# Nanobody substitutions against small ribosomal subunit protein eS24

The target was small ribosomal subunit protein eS24 from Methanomicrobia: MDIKVLEEKKNPLLQRREVKFSVSHNLGTPSREEIKAKIAAYLNSKPELVIVDHMRSDFGRRETKGYAKIYETEEHMKKTETEHIVQRNAKKEPKKEGEEEKK

Starting nanobody (both chains numbered sequentially): QVQLQESGGGLVQPGGSLRLSCAASGSISSIRSEGWYRQDPGKGRELVALIFKSDDTYYAGSVKGRFTISRDNAKNTVYLEMSSLKPEDTAVYYCNALVVPSKYEAEDFWGQGTQVTVSS

Here is the predicted structure of the unmutated complex.
Amino acid sequence: MDIKVLEEKKNPLLQRREVKFSVSHNLGTPSREEIKAKIAAYLNSKPELVIVDHMRSDFGRRETKGYAKIYETEEHMKKTETEHIVQRNAKKEPKKEGEEEKK
Amino acid sequence: QVQLQESGGGLVQPGGSLRLSCAASGSISSIRSEGWYRQDPGKGRELVALIFKSDDTYYAGSVKGRFTISRDNAKNTVYLEMSSLKPEDTAVYYCNALVVPSKYEAEDFWGQGTQVTVSS
Repeated sequence: MDIKVLEEKKNPLLQRREVKFSVSHNLGTPSREEIKAKIAAYLNSKPELVIVDHMRSDFGRRETKGYAKIYETEEHMKKTETEHIVQRNAKKEPKKEGEEEKK
Repeated sequence: QVQLQESGGGLVQPGGSLRLSCAASGSISSIRSEGWYRQDPGKGRELVALIFKSDDTYYAGSVKGRFTISRDNAKNTVYLEMSSLKPEDTAVYYCNALVVPSKYEAEDFWGQGTQVTVSS
């Protein structure tokens, strides 16, 4: 797996960092866990503070692109993400959820 | 800019132990994390273990309690001590380092891979 961070922005309104990433995968789609770990290392954070929000795979190009949010503390992450992510984290997150797919 | 050299792979019986080593050289002061990945023939790649600059560690659930990652800063070497090895641990193991020399620059570096085979 080769991950590239395409863009990183700080979002002061939501007190988080927002990262657009791409992953080139040789033999399979990377797991959300692997992506969390790699992004955490990149940003000198912890996997527990990283939410992988949306991923879209293109097996024709062996590439996955996605969006991650990195919080400063677990407390702020749970406060911010409970409104959206807790209800969705038990399920697959396909783009079929209309506006919610955006988050 | 960072070179990773792996060693310690080989053939081992089930229940056995093996120690993998990954020596880092070059511009190593900006390494943010180091770790091990593995890839089975015909299957996807799996993260095995990471050690962060803070000395925090992370283990995949399949190896937790059996594998230990550690770092020797004097030798710039990261180790993966594998015990209670099972046939499903058979894979090519790759050392990885994430180097972040500045806030907006990050590069992954990889070793050549070392084969671990667990079979009687």

However plausible they look, all structures and binding effects here were predicted, not measured.

## The CDR loops

Candidate 1 made the CDR3 substitutions Y104->G/D108->S, and computed binding went down. Neither it nor the starting design docked convincingly, so no contact could explain the drop.

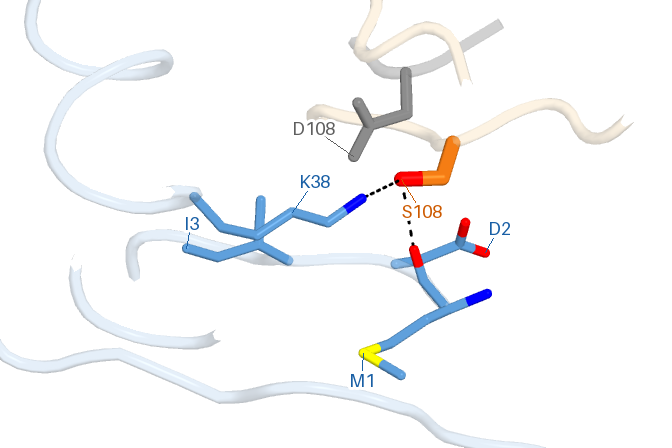
D108->S with target M1, D2, I3 and K38; close-ups show old side chains in gray, new ones in orange and the target in blue. Dashes in these pictures mark polar contacts in a single prediction; the description keeps to bonds found in a majority of the models.

Candidate 2, S33->K/F52->L/D108->K, changed all three CDRs and was predicted to bind worse than the start. It added positive charge and removed an aromatic ring, but its placement was too uncertain to interpret.

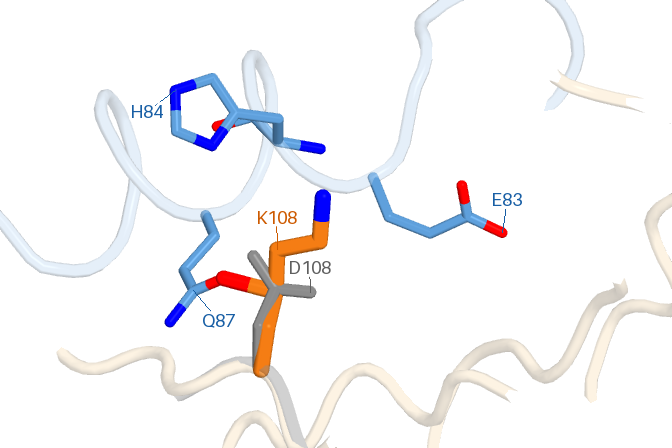
D108->K with target E83, H84 and Q87, the old binder overlaid on the new pose.

With Y58->F in CDR2, candidate 3 left computed binding about level. F58 rested against target E33, but without a reliable starting pose for comparison, that contact could not be called a gain.

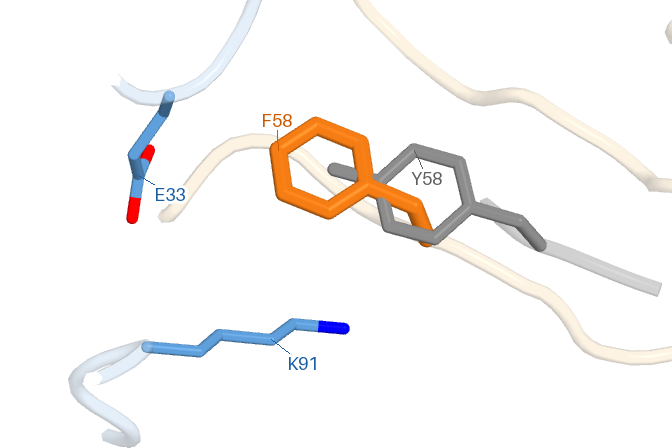
Y58->F with target E33 and K91.

Candidate 4 paired S33->N in CDR1 with D108->S, and computed binding fell. Its pose was unresolved too. Every decline so far had involved D108, though never alone.

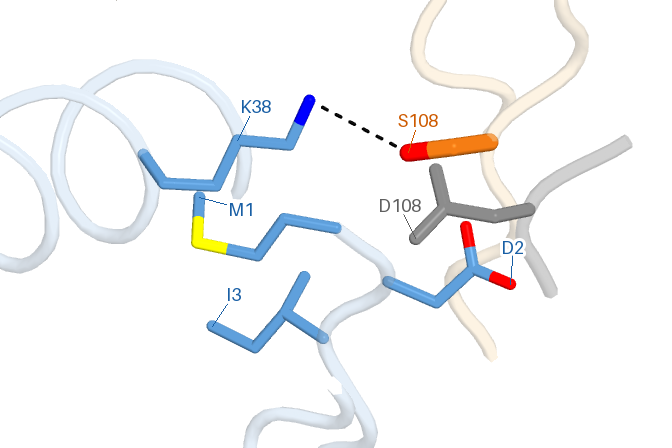
D108->S with target M1, D2, I3 and K38.

For candidate 5, F52->M/D108->Q, predicted binding was essentially unchanged and the docking still uncertain. Replacing D108 evidently did not always bring a net loss.

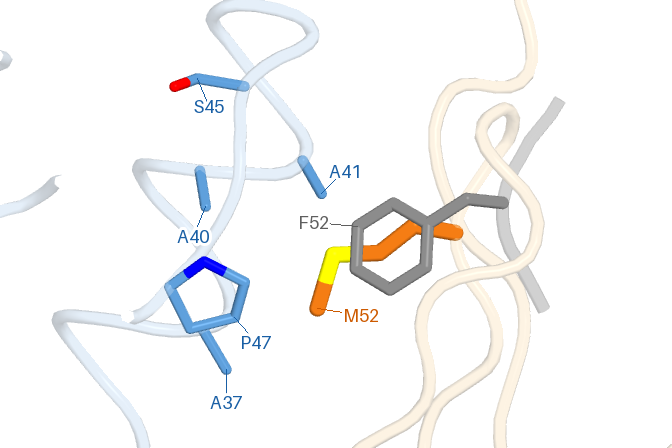
F52->M with target A37, A40, A41, S45 and P47.

Candidate 6, N96->S/Y104->K in CDR3, was predicted to bind about as well as the start, again without a dependable pose. The starting design remained the running best.

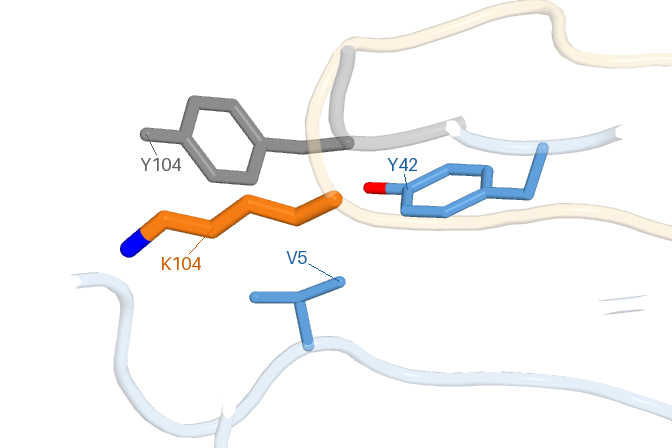
Y104->K with target V5 and Y42, the old binder overlaid on the new pose.

## Around the target helix and N-terminus

Candidate 7 combined F52->Y in CDR2 with L98->F in CDR3, and computed binding went up, making it the running best. A credible interface now appeared. Y52 hydrogen-bonded to the backbone of target A37 and lay against A40, A41 and P47, while F98 nestled among target I3, K38, A41 and Y42. Small alanines leave room for a ring to lie close to a helix, which plausibly suited both aromatics, although their contributions were not separated.

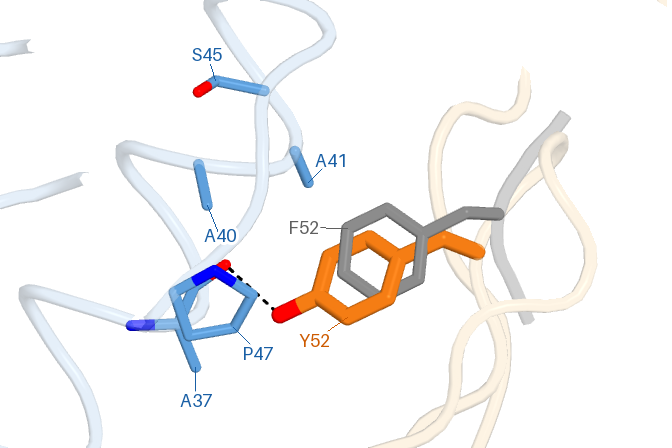
F52->Y with target A37, A40, A41, S45 and P47.

Candidate 8, R32->F/D108->W, was predicted to bind far worse, and the defined pose was lost. R32 in CDR1 had hydrogen-bonded to the backbone of target A41 and Y42. D108 had formed hydrogen bonds with target M1 and a salt bridge with K38, despite sitting near the like-charged E34. Bulky rings probably replaced these polar side chains poorly, but either substitution could have been responsible.

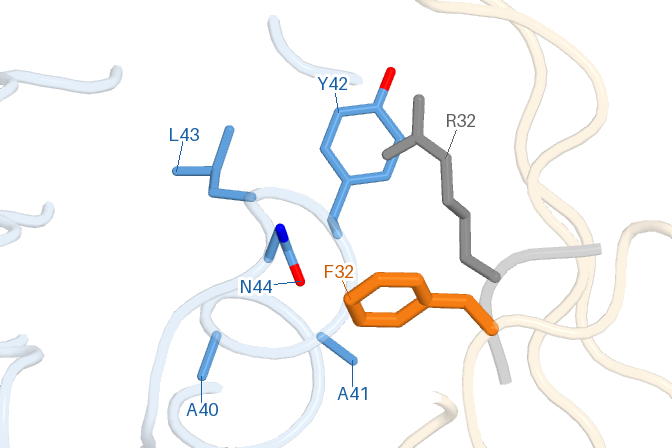
R32->F with target A40, A41, Y42, L43 and N44.

Computed binding rose with candidate 9, the single CDR3 substitution E107->R, which became the running best. E107 had put a negative charge beside target D2, whereas R107 packed against that aspartate. Relief of charge repulsion was the likeliest reason.

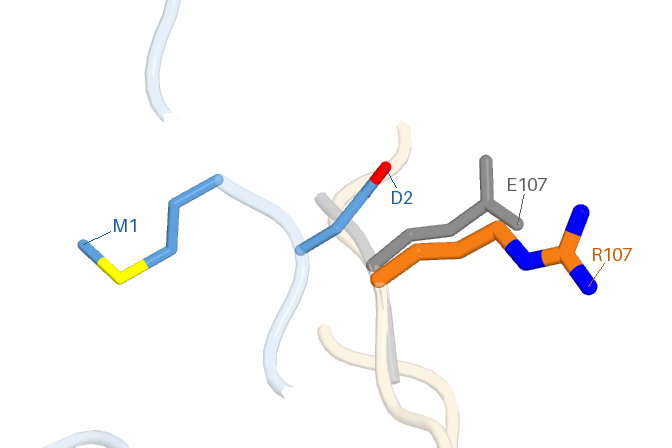
E107->R with target M1 and D2.

Candidate 10 tried R32->E, and computed binding went down. Arginine had touched target A41 and N44 and hydrogen-bonded to the Y42 backbone; glutamate kept only the A41 contact. Backbone carbonyls at a helix end favor positive hydrogen-bond donors, so an acid was probably a poor match. New bonds elsewhere, from the binder's Y104 and E105 backbones to target Y42 and from R107 to target D2, did not compensate.

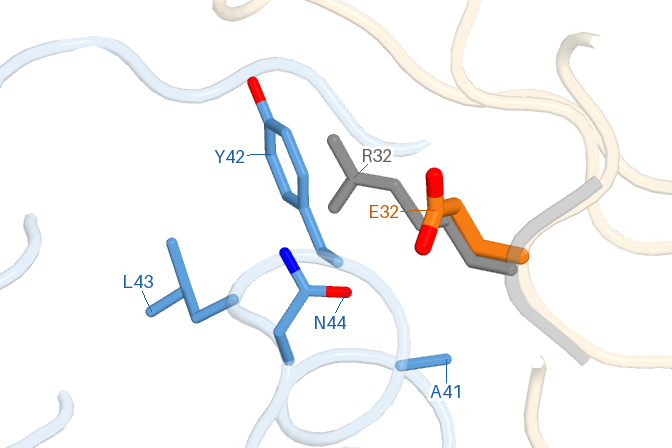
R32->E with target A41, Y42, L43 and N44.

With Y52->L/F98->I, candidate 11 was predicted to bind much worse. Both rings that had covered the target helix around A41 were gone, and no reliable pose remained. Leucine and isoleucine are also hydrophobic, so ring size or shape seemed to matter at one or both positions.

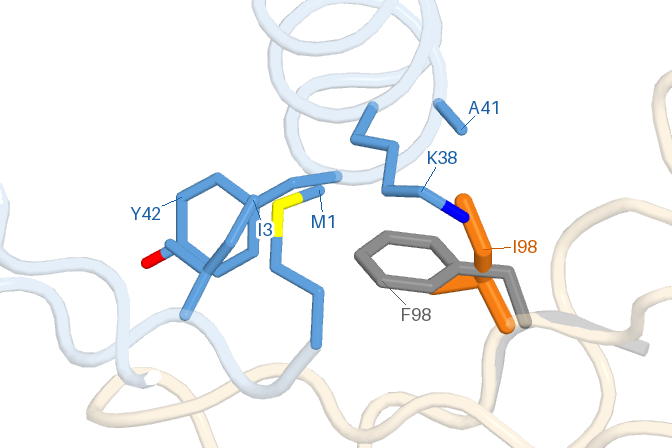
F98->I with target M1, I3, K38, A41 and Y42.

Candidate 12, R32->Y/S33->I/E105->M, sent computed binding sharply down and left the docking uncertain. S33 had only grazed target A41, and E105 target I3 and K4. Losing R32's hydrogen bond to the target was thus the main suspect, though crowding by I33 was also possible.

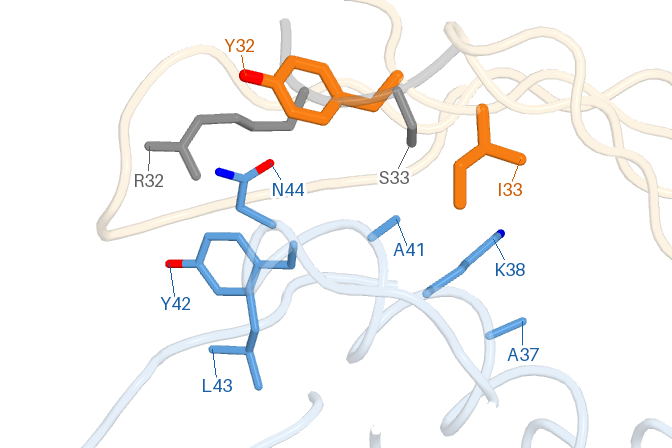
R32->Y/S33->I with target A37, K38, A41, Y42, L43 and N44.

Candidate 13, S33->A/Y52->F/K103->R, made little difference to computed binding and was not kept. F52 lost the hydrogen bond to target A37 but preserved the ring's packing, suggesting that the hydroxyl was secondary. A33 still brushed target A41, and R103 in CDR3 kept its backbone hydrogen bond to target Y42. Elsewhere, binder L50 gained contact with target K38, while R32 lost touch with target N44.

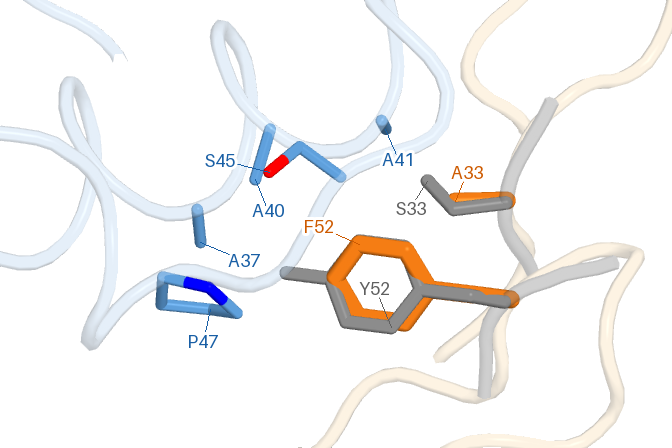
S33->A/Y52->F with target A37, A40, A41, S45 and P47.

## CDR3 and the target's edge strand

Candidate 14, S30->L/P101->I/K103->R, was predicted to bind better and became the running best. Position 30 in CDR1 had no lasting target contact either way, I101 made a marginal new one with target D2, and R103 retained the bond to target Y42. Binder L50 reached target K38 and E105 moved against the like-charged target D2, while R32 and F98 lost contact with target N44 and A41, respectively. These mixed shifts did not explain the gain, though removing proline may have let CDR3 settle differently.

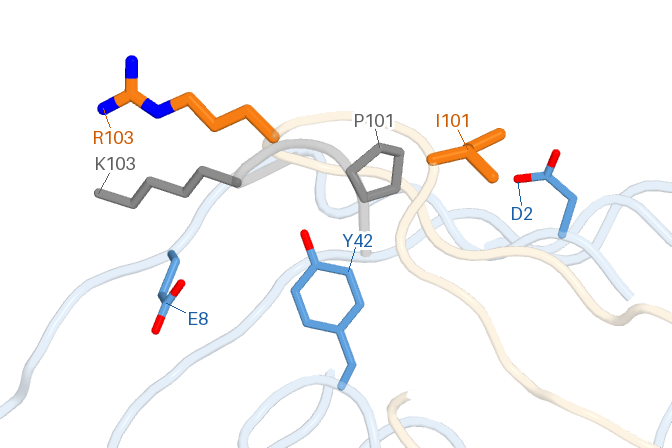
P101->I/K103->R with target D2, E8 and Y42.

Computed binding dropped steeply for candidate 15, R103->L/A106->W. L103 lost the backbone hydrogen bond to target Y42, whereas W106 preserved alanine's backbone pairing with target I3 and its packing against Y42. Binder F98 regained target A41, but R32, Y37 and L50 all lost contacts along the target helix. The large tryptophan may have shifted the binder, although the leucine could not be cleared.

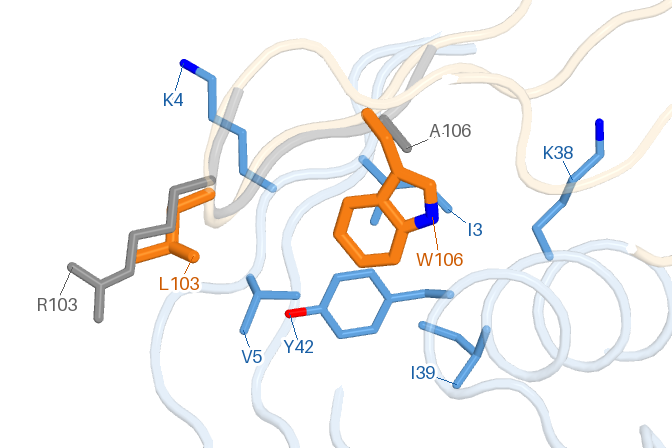
R103->L/A106->W with target I3, K4, V5, K38, I39 and Y42.

## The helix end and the following loop

Candidate 16 carried R32->K/Y104->H, raised computed binding and took over as the running best. K32 traded arginine's bond to the target Y42 backbone for one to N44, and packed against A41 and Y42. H104 paired with the backbone of target V5 just as tyrosine had. Binder D56 gained a salt bridge to target K46, while L50 and Y58 lost contact with target A37 and P47, respectively. Keeping a positive donor at 32 fit the earlier pattern, but neither substitution was tested alone.

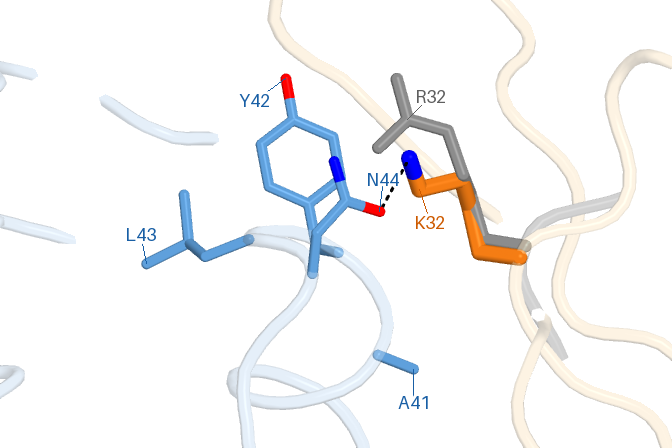
R32->K with target A41, Y42, L43 and N44.

Candidate 17, S33->A/D56->A, held computed binding roughly steady and was not adopted. A33 skimmed target A41 as serine had. A56 in CDR2 gave up the salt bridge to target K46, and Y58 lost its packing on target E33. The bridge may have been worth little, or its loss was offset as binder K64 moved away from the like-charged target K91.

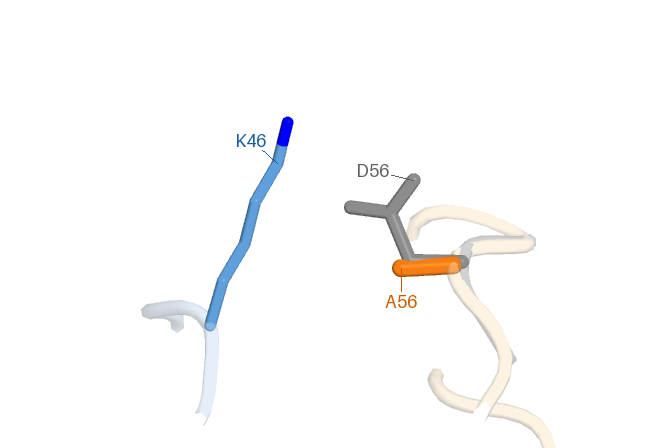
D56->A with target K46.

## What the predictions favored

The overall best was candidate 16, with a confidently modelled interface and far better predicted binding than the start. It carried S30->L/R32->K/F52->Y/L98->F/P101->I/K103->R/Y104->H/E107->R.

Final sequence: QVQLQESGGGLVQPGGSLRLSCAASGSISLIKSEGWYRQDPGKGRELVALIYKSDDTYYAGSVKGRFTISRDNAKNTVYLEMSSLKPEDTAVYYCNAFVVISRHEARDFWGQGTQVTVSS

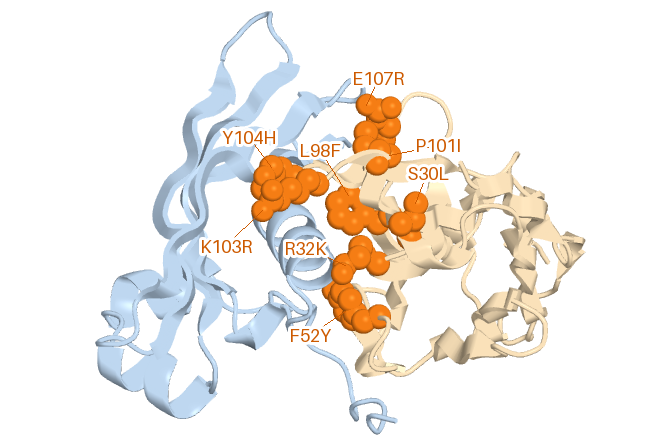
The final complex, with the target pale blue, the binder pale orange and side chains that differ from the start as orange spheres.

The predictions favored aromatic rings at binder positions 52 and 98, covering target A37 to A41, P47 and I3. They also favored a positive donor, lysine or arginine, at 32 by the helix end, and arginine at 107, which formed a salt bridge with target D2 in the final model.

Binder H104, A106 and D108 paired through their backbones with target V5, I3 and M1, and a small residue at 106 looked safest. Target K38 was met by the acidic D108 and by hydrogen bonds from binder Y37 and N96. Lysine or arginine at 103 maintained the backbone bond to target Y42. The Y52 hydroxyl and D56 salt bridge appeared more dispensable.

The clearest things to avoid were acids at 32 and 107. On the weaker evidence of combined substitutions, the predictions also disfavored aromatics at 32, aliphatic replacements for the rings at 52 and 98, leucine at 103, and tryptophan at 106 or 108.